Researcher: The target is a DUF4258 domain-containing protein from Myxococcia, possibly just one domain of it, and the design is an 89-residue minibinder.

Target sequence: MDVTQPLKPPDARRLIGAILATGLVLLSDHAVKEMEKDDLDMGDALNVLRAGIVREPEWENGEWRYHVETPRMTFVIALESEATLVIVTAWRKKP

Starting binder: MKLIKVNLDNPDSEKSDKNLFEAYKEAHKILEKEDEVFILEKYKNGYKIAALSKYDGSLVQKNRFPGLFKTEEEAMKALKKYEEEELNQ

Structure prediction before any mutation:
């Protein structure tokens, strides 16, 4: 049994940075649709993932997910491995 | 078109991970001059194709080739079809 352990925000922050540098960012089909709906692009995603606040992990749909956000935008990701993260969904926050 | 072949059908998962990271390093180099690179990934039960681009220094994959191909020939056929469709645009 390989149980995915949740990471505390500082550890998740560190892993996200490592994945952005040497790993792979996977865009789910759902995330693409949600980003188009809110007029978000990969530049927005990468800026938020690099500099945004990583929240405490939440158990959603059978996996740990992380909300990474700025005052204007939220990106929800899953940390699939030490090498891969998936952008699950995203939205612009209301003013 | 640039293609990297990687074997991820190794019972020692650490070896498969090393192969994948080496493929990512090569992809970074290719994408210094190319807009896209493909990785043909060999698994125990078939093949997958990862279509990678670089965005602000990060490797990004979209779901261009969903699913698993039973043979390398089927995967290469799909890649050739994609390349032909791109030329027609």
């Amino acid at each position: 049994m390989d149980v995915t352990q949740p990471l505390k925000p500082p550890d998740a922050r560190r892993l996200i940075g490592a994945i952005l540098a040497t790993g792979l960012v996977l865009l789910s089909d759902h995330a693409v649709k949600e980003m188009e709906k809110d007029d978000l692009d990969m530049g927005d995603a990468l800026n938020v993932l690099r500099a945004g606040i990583v929240r405490e992990p939440e158990w959603e749909n059978g996996e740990w997910r992380y909300h990474v956000e700025t005052p204007r935008m939220t990106f929800v990701i899953a940390l699939e491995s030490e090498a891969t993260l998936v952008i699950v969904t995203a939205w612009r926050k209301k003013p | 078109m640039k293609l990297i072949k990687v074997n991820l059908d190794n019972p020692d998962s650490e070896k498969s991970d090393k192969n994948l990271f080496e493929a990512y390093k090569e992809a970074h180099k290719i994408l210094e001059k190319e807009d896209e690179v493909f990785i043909l990934e060999k698994y125990k039960n078939g093949y997958k194709i990862a279509a990678l681009s670089k965005y602000d220094g990060s490797l990004v994959q979209k779901n261009r080739f969903p699913g698993l191909f039973k043979t390398e020939e089927e995967a290469m056929k799909a890649l050739k079809k994609y390349e032909e469709e791109e030329l027609n645009q």

What is the site like?

Modeller: It centres on a target strand, Leu24 to Leu27, which pairs backbone to backbone with the binder's fourth strand. Beside it, target helices present hydrophobic Leu20, Met42 and Leu46, and positively charged Arg50. All structures and binding effects here are computed predictions, not measurements.

Researcher: What does lysine in place of Phe21 do in the binder's first helix?

Modeller: The mutant is predicted to bind better and becomes the best design so far. Both side chains rest against target Ala83, so the contacts don't explain the gain, though lysine may suit the neighbouring acidic Glu82.

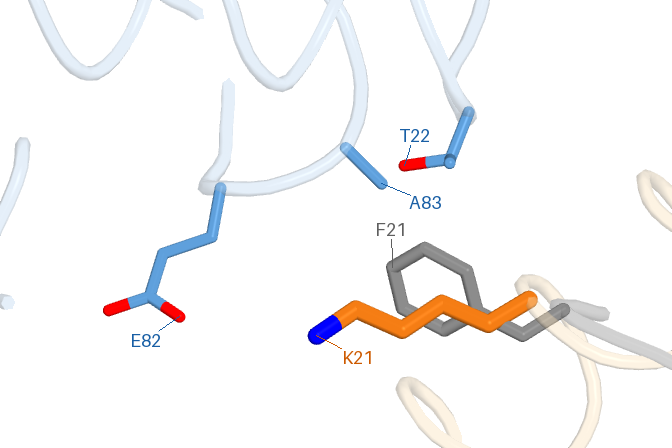
Lysine in place of Phe21 near target Glu82 and Ala83, with the old side chain gray, the new orange and target residues blue. Throughout, dashed lines are the polar contacts of just the one model drawn; the text follows the consensus of the predictions, so the two can differ.

Researcher: And phenylalanine in place of Leu59 with asparagine in place of Val60, on the fourth strand?

Modeller: Predicted binding is far worse, with no reliable placement on the target. Leu59 lies against target Leu24 and shares backbone hydrogen bonding with Val25, while Val60 touches target Met42. Either the ring's bulk or asparagine's polarity could disturb that hydrophobic fit.

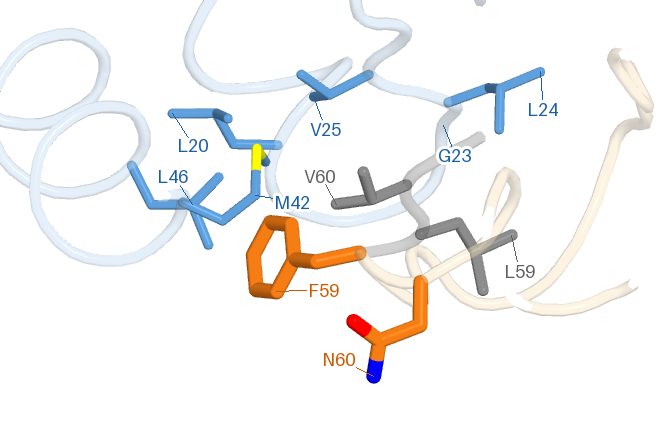
Phenylalanine in place of Leu59 and asparagine in place of Val60, with target Leu24, Val25 and Met42.

Researcher: What about glutamine in place of Asp56 and methionine in place of Ser58?

Modeller: That mutant is predicted to bind far worse, and its position is uncertain. Asp56, in a loop, and Ser58, on the fourth strand, both hydrogen-bond to target Arg50. Ser58 also nestles against target Leu20 and Leu46, bonding to Leu20's backbone. Losing either the charge or the small hydroxyl side chain might be responsible.

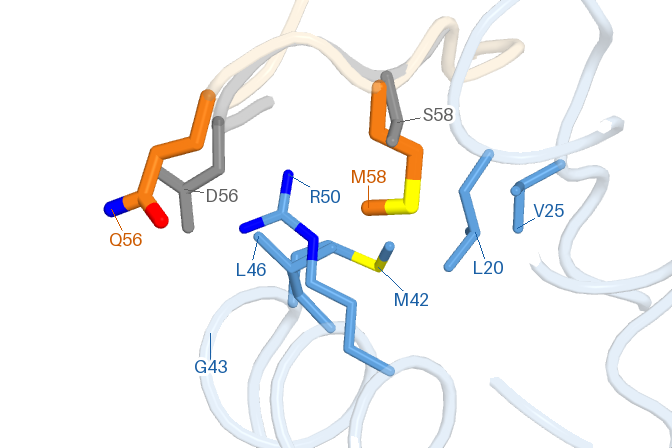
Glutamine in place of Asp56 and methionine in place of Ser58, with target Leu20, Leu46 and Arg50.

Researcher: Aspartate in place of Ser58, alone?

Modeller: It is expected to bind far worse, with no dependable bound structure. Although target Arg50 is close, aspartate cannot donate a hydrogen bond to the target backbone as serine can, and its charge probably sits poorly against the leucines.

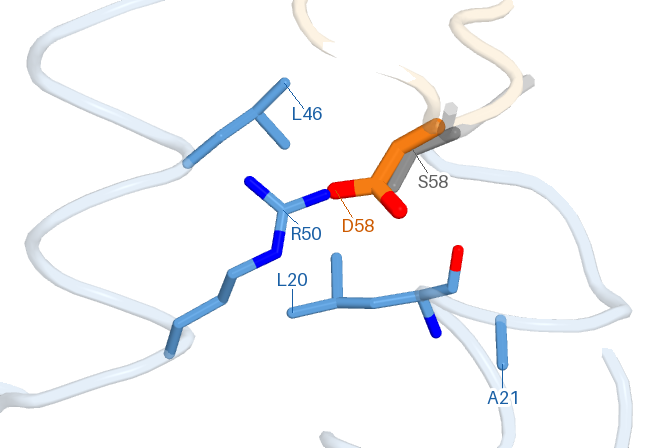
Aspartate in place of Ser58, overlaid on the earlier pose, with target Leu20, Leu46 and Arg50.

Researcher: Further along that strand, how does methionine in place of Lys62 fare?

Modeller: Predicted binding is about the same, so lysine stays. Lysine only grazes target Leu27, whereas methionine settles against it, but the added hydrophobic contact brings no evident benefit.

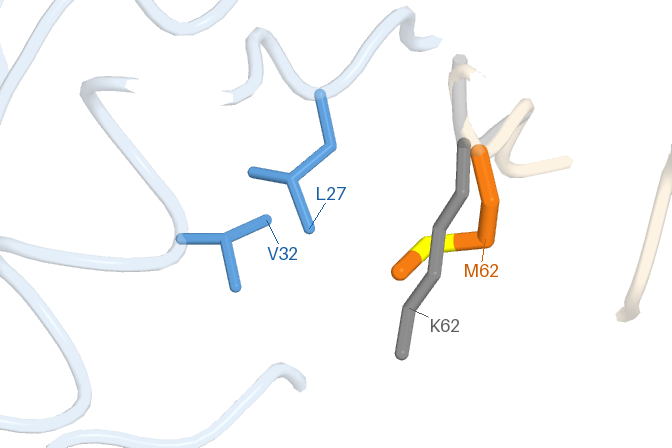
Methionine in place of Lys62, with target Leu27 and Val32.

Researcher: And aspartate in place of Leu59?

Modeller: The mutant is predicted to bind far worse and finds no convincing placement. Leucine covers target Leu24 right where the strands pair. A charged group there would probably lose that packing and be costly to shield from water.

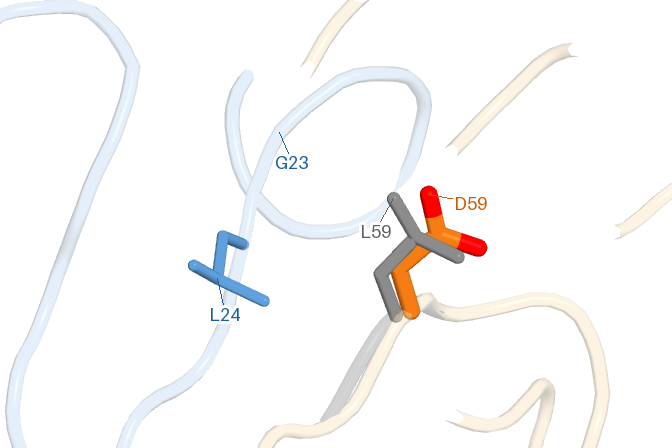
Aspartate in place of Leu59, with target Gly23 and Leu24.

Researcher: What does glutamate in place of Asp56 do?

Modeller: It leaves predicted binding essentially unchanged and isn't kept. A salt bridge to target Arg50 replaces the backbone hydrogen bond to it, and binder Tyr55 gains a hydrogen bond to the backbone of target Gly43. The gains and loss may cancel.

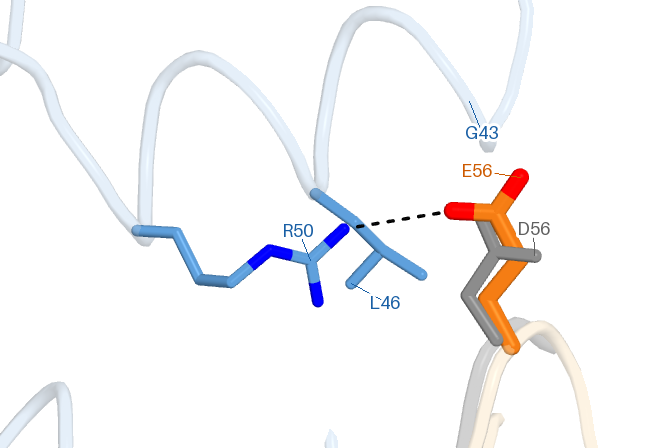
Glutamate in place of Asp56, with target Gly43, Leu46 and Arg50.

Researcher: How about asparagine in place of both Asp12, in a loop, and Asp17, in the first helix?

Modeller: Together they are predicted to bind better, and both carry forward. Neither aspartate has a lasting target contact, and afterwards only Asn12 brushes target Ser81. Less negative charge near target Glu82 may help, but neither change can be credited separately.

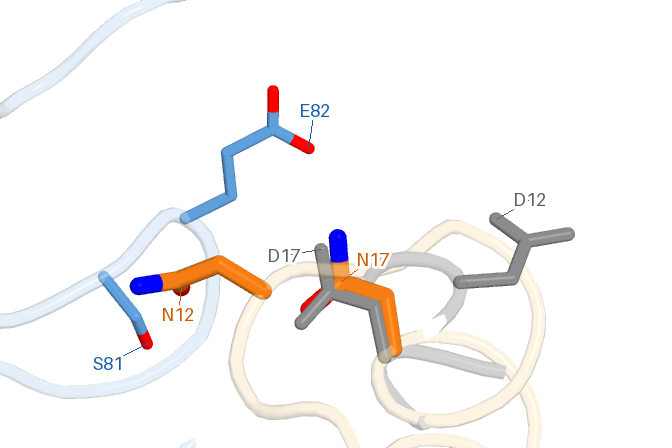
Asparagine in place of Asp12 and Asp17, with the old binder overlaid on the new pose near target Ser81 and Glu82.

Researcher: Arginine in place of Tyr55, on the third strand, with serine in place of Val60?

Modeller: Binding is predicted to be far worse, and the binder sits differently. Tyr55 had covered target Met42, Gly43 and Leu46, with Val60 also on Met42. Now serine hydrogen-bonds to target Asn47, and both new residues meet target Arg50, putting two positive charges close together. Lost hydrophobic cover and repulsion are both plausible causes.

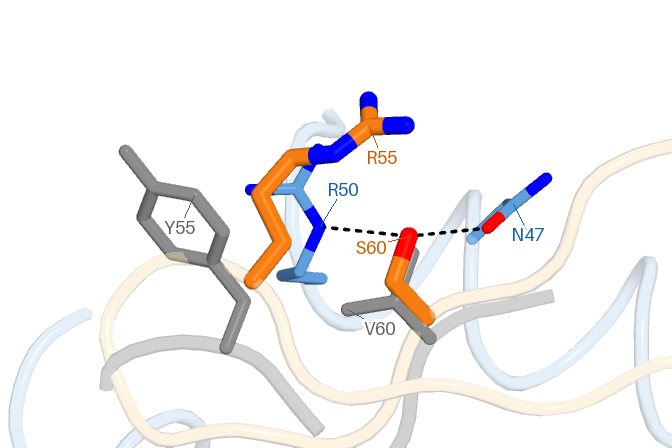
Arginine in place of Tyr55 and serine in place of Val60, with the old binder overlaid on the new pose near target Asn47 and Arg50.

Researcher: What of valine in place of Leu59 with phenylalanine in place of Gln61?

Modeller: The prediction is far worse binding, without a trustworthy complex. Both original residues touch target Leu24 and pair with Val25; Gln61 also lies against target Leu26 and pairs with Leu27. Reshaping either side chain could upset the strand pairing.

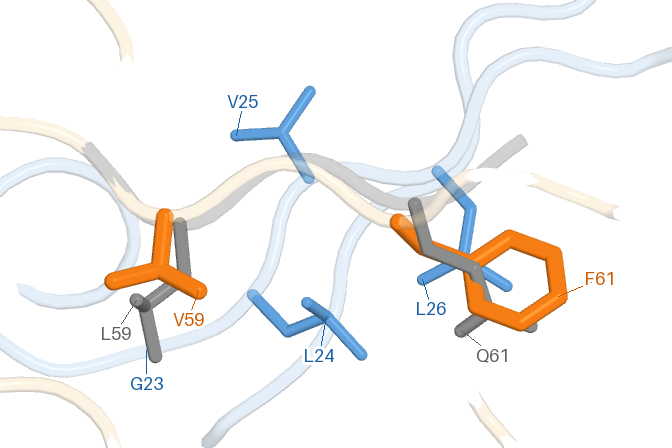
Valine in place of Leu59 and phenylalanine in place of Gln61, with target Leu24, Val25 and Leu26.

Researcher: And glutamate in place of Lys33, in the first helix?

Modeller: It is predicted to bind about equally well, so lysine remains. Neither residue keeps contact with the target, which probably explains why reversing the charge matters so little.

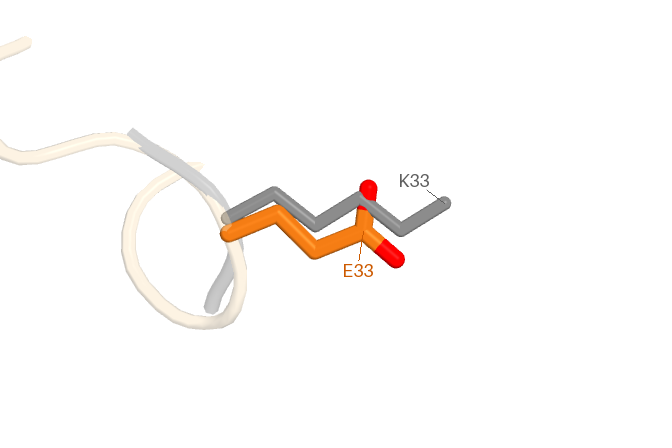
Glutamate in place of Lys33, with no target residue close enough to draw.

Researcher: Isoleucine in place of Leu59?

Modeller: This mutant is predicted to bind far worse. Isoleucine retains both the contact with target Leu24 and the backbone pairing with Val25, so the contacts don't account for it. Branching closer to the backbone may spoil a fit that depends on leucine's shape.

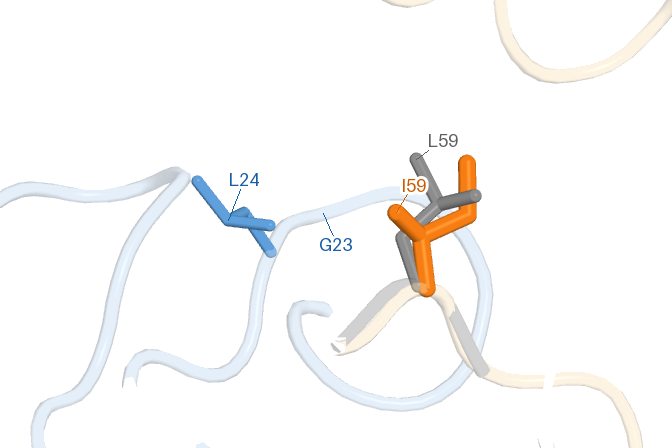
Isoleucine in place of Leu59, with target Gly23 and Leu24.

Researcher: What happens with phenylalanine in place of Gln61 by itself?

Modeller: That alone makes predicted binding far worse, leaving no clear docking position. Target Leu24 and Leu26 are hydrophobic, but a rigid ring may not fit against them as slender, flexible glutamine does.

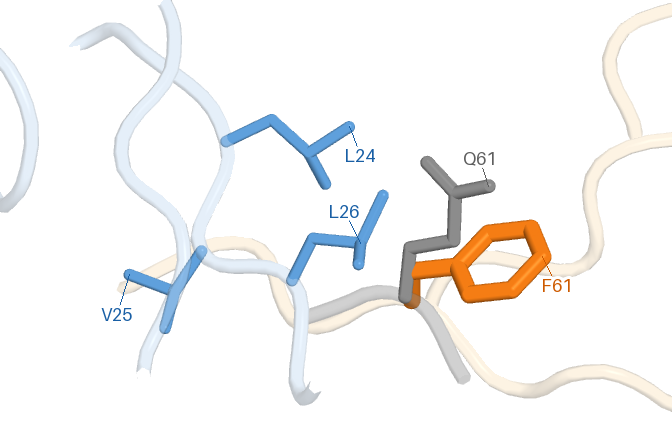
Phenylalanine in place of Gln61, with target Leu24, Val25 and Leu26.

Researcher: And leucine in place of Gln61 with glutamate in place of Lys62?

Modeller: The pair is expected to bind far worse, and its placement is unresolved. Gln61 had paired with the target strand while Lys62 leaned on target Leu27. Branched leucine may fit poorly, or glutamate may repel target Asp29.

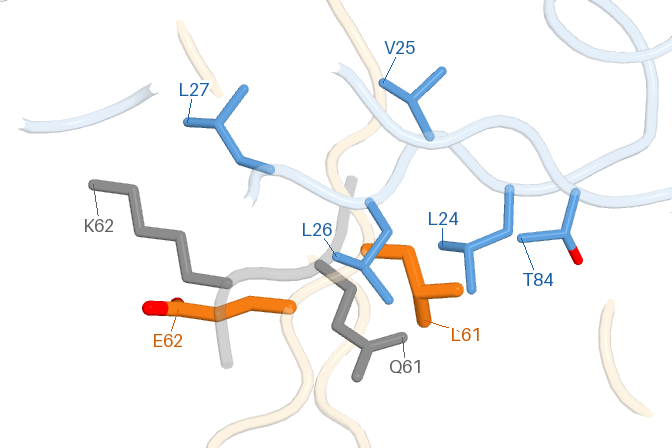
Leucine in place of Gln61 and glutamate in place of Lys62, overlaid on the earlier pose, with target Leu24, Leu26 and Leu27.

Researcher: How about phenylalanine in place of both Leu52, on the third strand, and Ser58?

Modeller: Far worse binding is predicted, with no settled arrangement. Leu52 had touched target Leu24, and Ser58 had bonded to target Leu20 and Arg50. Either ring could crowd the interface, and the one at 58 also removes the hydroxyl.

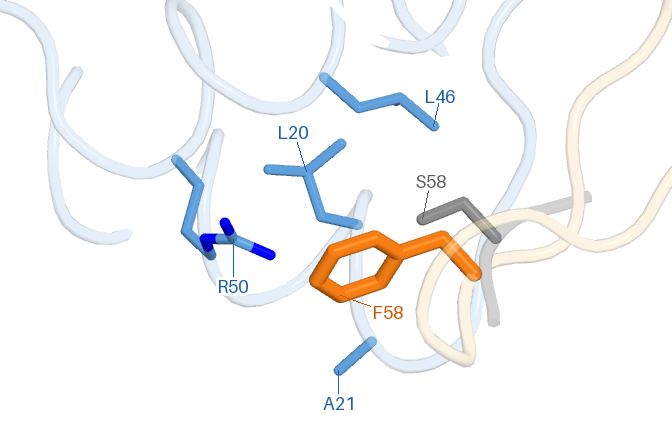
Phenylalanine in place of Ser58, with target Leu20, Leu46 and Arg50.

Researcher: Phenylalanine in place of Tyr24, in the first helix, with glycine in place of Asn63, just past the fourth strand?

Modeller: This is predicted to bind better and becomes the best design so far. Phenylalanine stays against target Gly23 and Leu24, giving up tyrosine's hydrogen bond to Thr84. Where Asn63 only skimmed target Leu27 and Asp29, glycine pairs with Leu27's backbone. Binder Lys62 loses its contact with that leucine, but binder Arg64 gains packing against target Leu26 and a salt bridge to Glu80. Glycine's flexibility may extend the strand pairing, though neither change is tested alone.

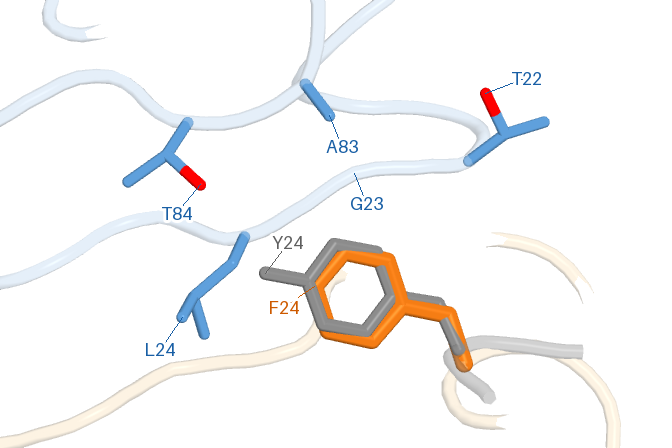
Phenylalanine in place of Tyr24, with target Gly23, Leu24 and Thr84.

Researcher: On this design, what does glutamate in place of Asp56 do?

Modeller: Here it is predicted to bind better, and it is kept. Both acids make a backbone hydrogen bond and a salt bridge to target Arg50, while binder Ser58 loses its bond to that arginine, so the contacts offer no clear reason. The same change was neutral earlier; glutamate's longer reach may help only in this setting.

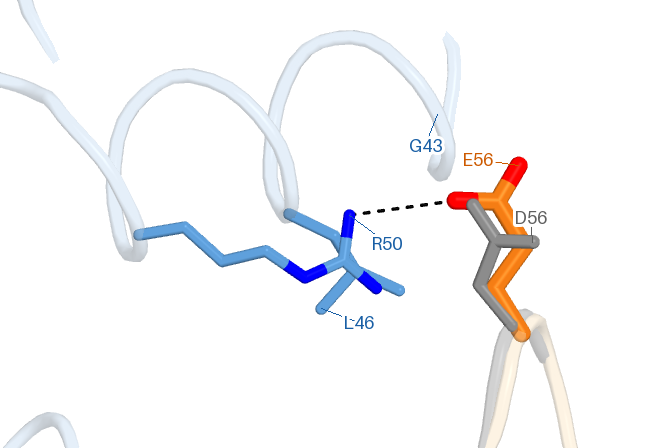
Glutamate in place of Asp56, with target Gly43, Leu46 and Arg50.

Researcher: And threonine in place of Ser58?

Modeller: Predicted binding is much the same, so serine stays. Threonine preserves the hydrogen bond to target Leu20's backbone and the contact with Leu46, adding packing against Leu20 and Val25. Its small size and hydroxyl probably explain why it is tolerated.

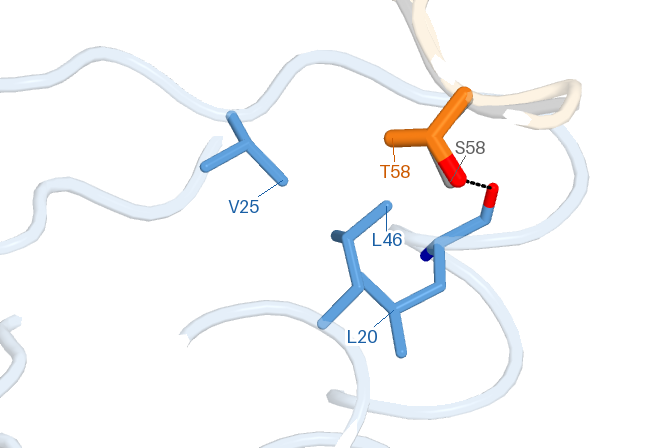
Threonine in place of Ser58, with target Leu20, Val25 and Leu46.

Researcher: Which design is best overall?

Modeller: The one carrying Asn12, Asn17, Lys21, Phe24, Glu56 and Gly63. It is predicted to bind far better than the start, with a confidently modelled interface in which Lys21 forms a salt bridge to target Glu82.

Final binder: MKLIKVNLDNPNSEKSNKNLKEAFKEAHKILEKEDEVFILEKYKNGYKIAALSKYEGSLVQKGRFPGLFKTEEEAMKALKKYEEEELNQ

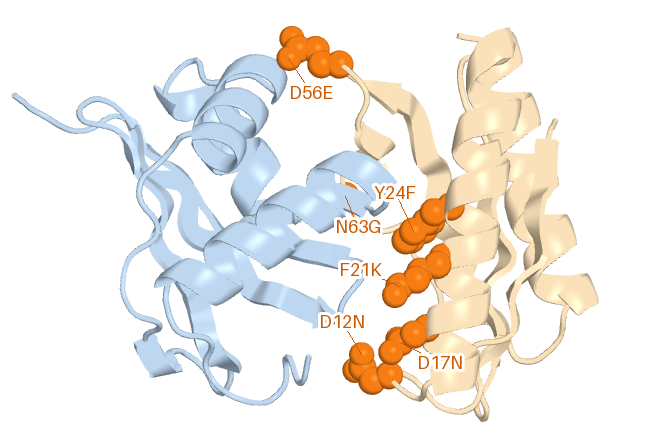
The final complex, with the target pale blue, the binder pale orange and side chains differing from the start as orange spheres.

Researcher: So what does this target want from a binder?

Modeller: The predictions favor a strand paired with target Val25 and Leu27, carrying closely fitted side chains: a small hydroxyl at binder position 58, leucine at 59 and glutamine at 61, with glycine at 63 plausibly extending the pairing. Around it, binder Phe24 and Leu52 cover target Leu24, while binder Tyr55 and Val60 cover the patch around target Met42. At the edges they favor complementary charges, with binder Lys21, Glu56 and Arg64 facing target Glu82, Arg50 and Glu80 respectively.

They argue against aspartate at 58 or 59, an aromatic ring at 61 and even isoleucine at 59. Less certainly, since those changes come in pairs, they also disfavor bulk at 58 and charged or polar replacements over target Met42.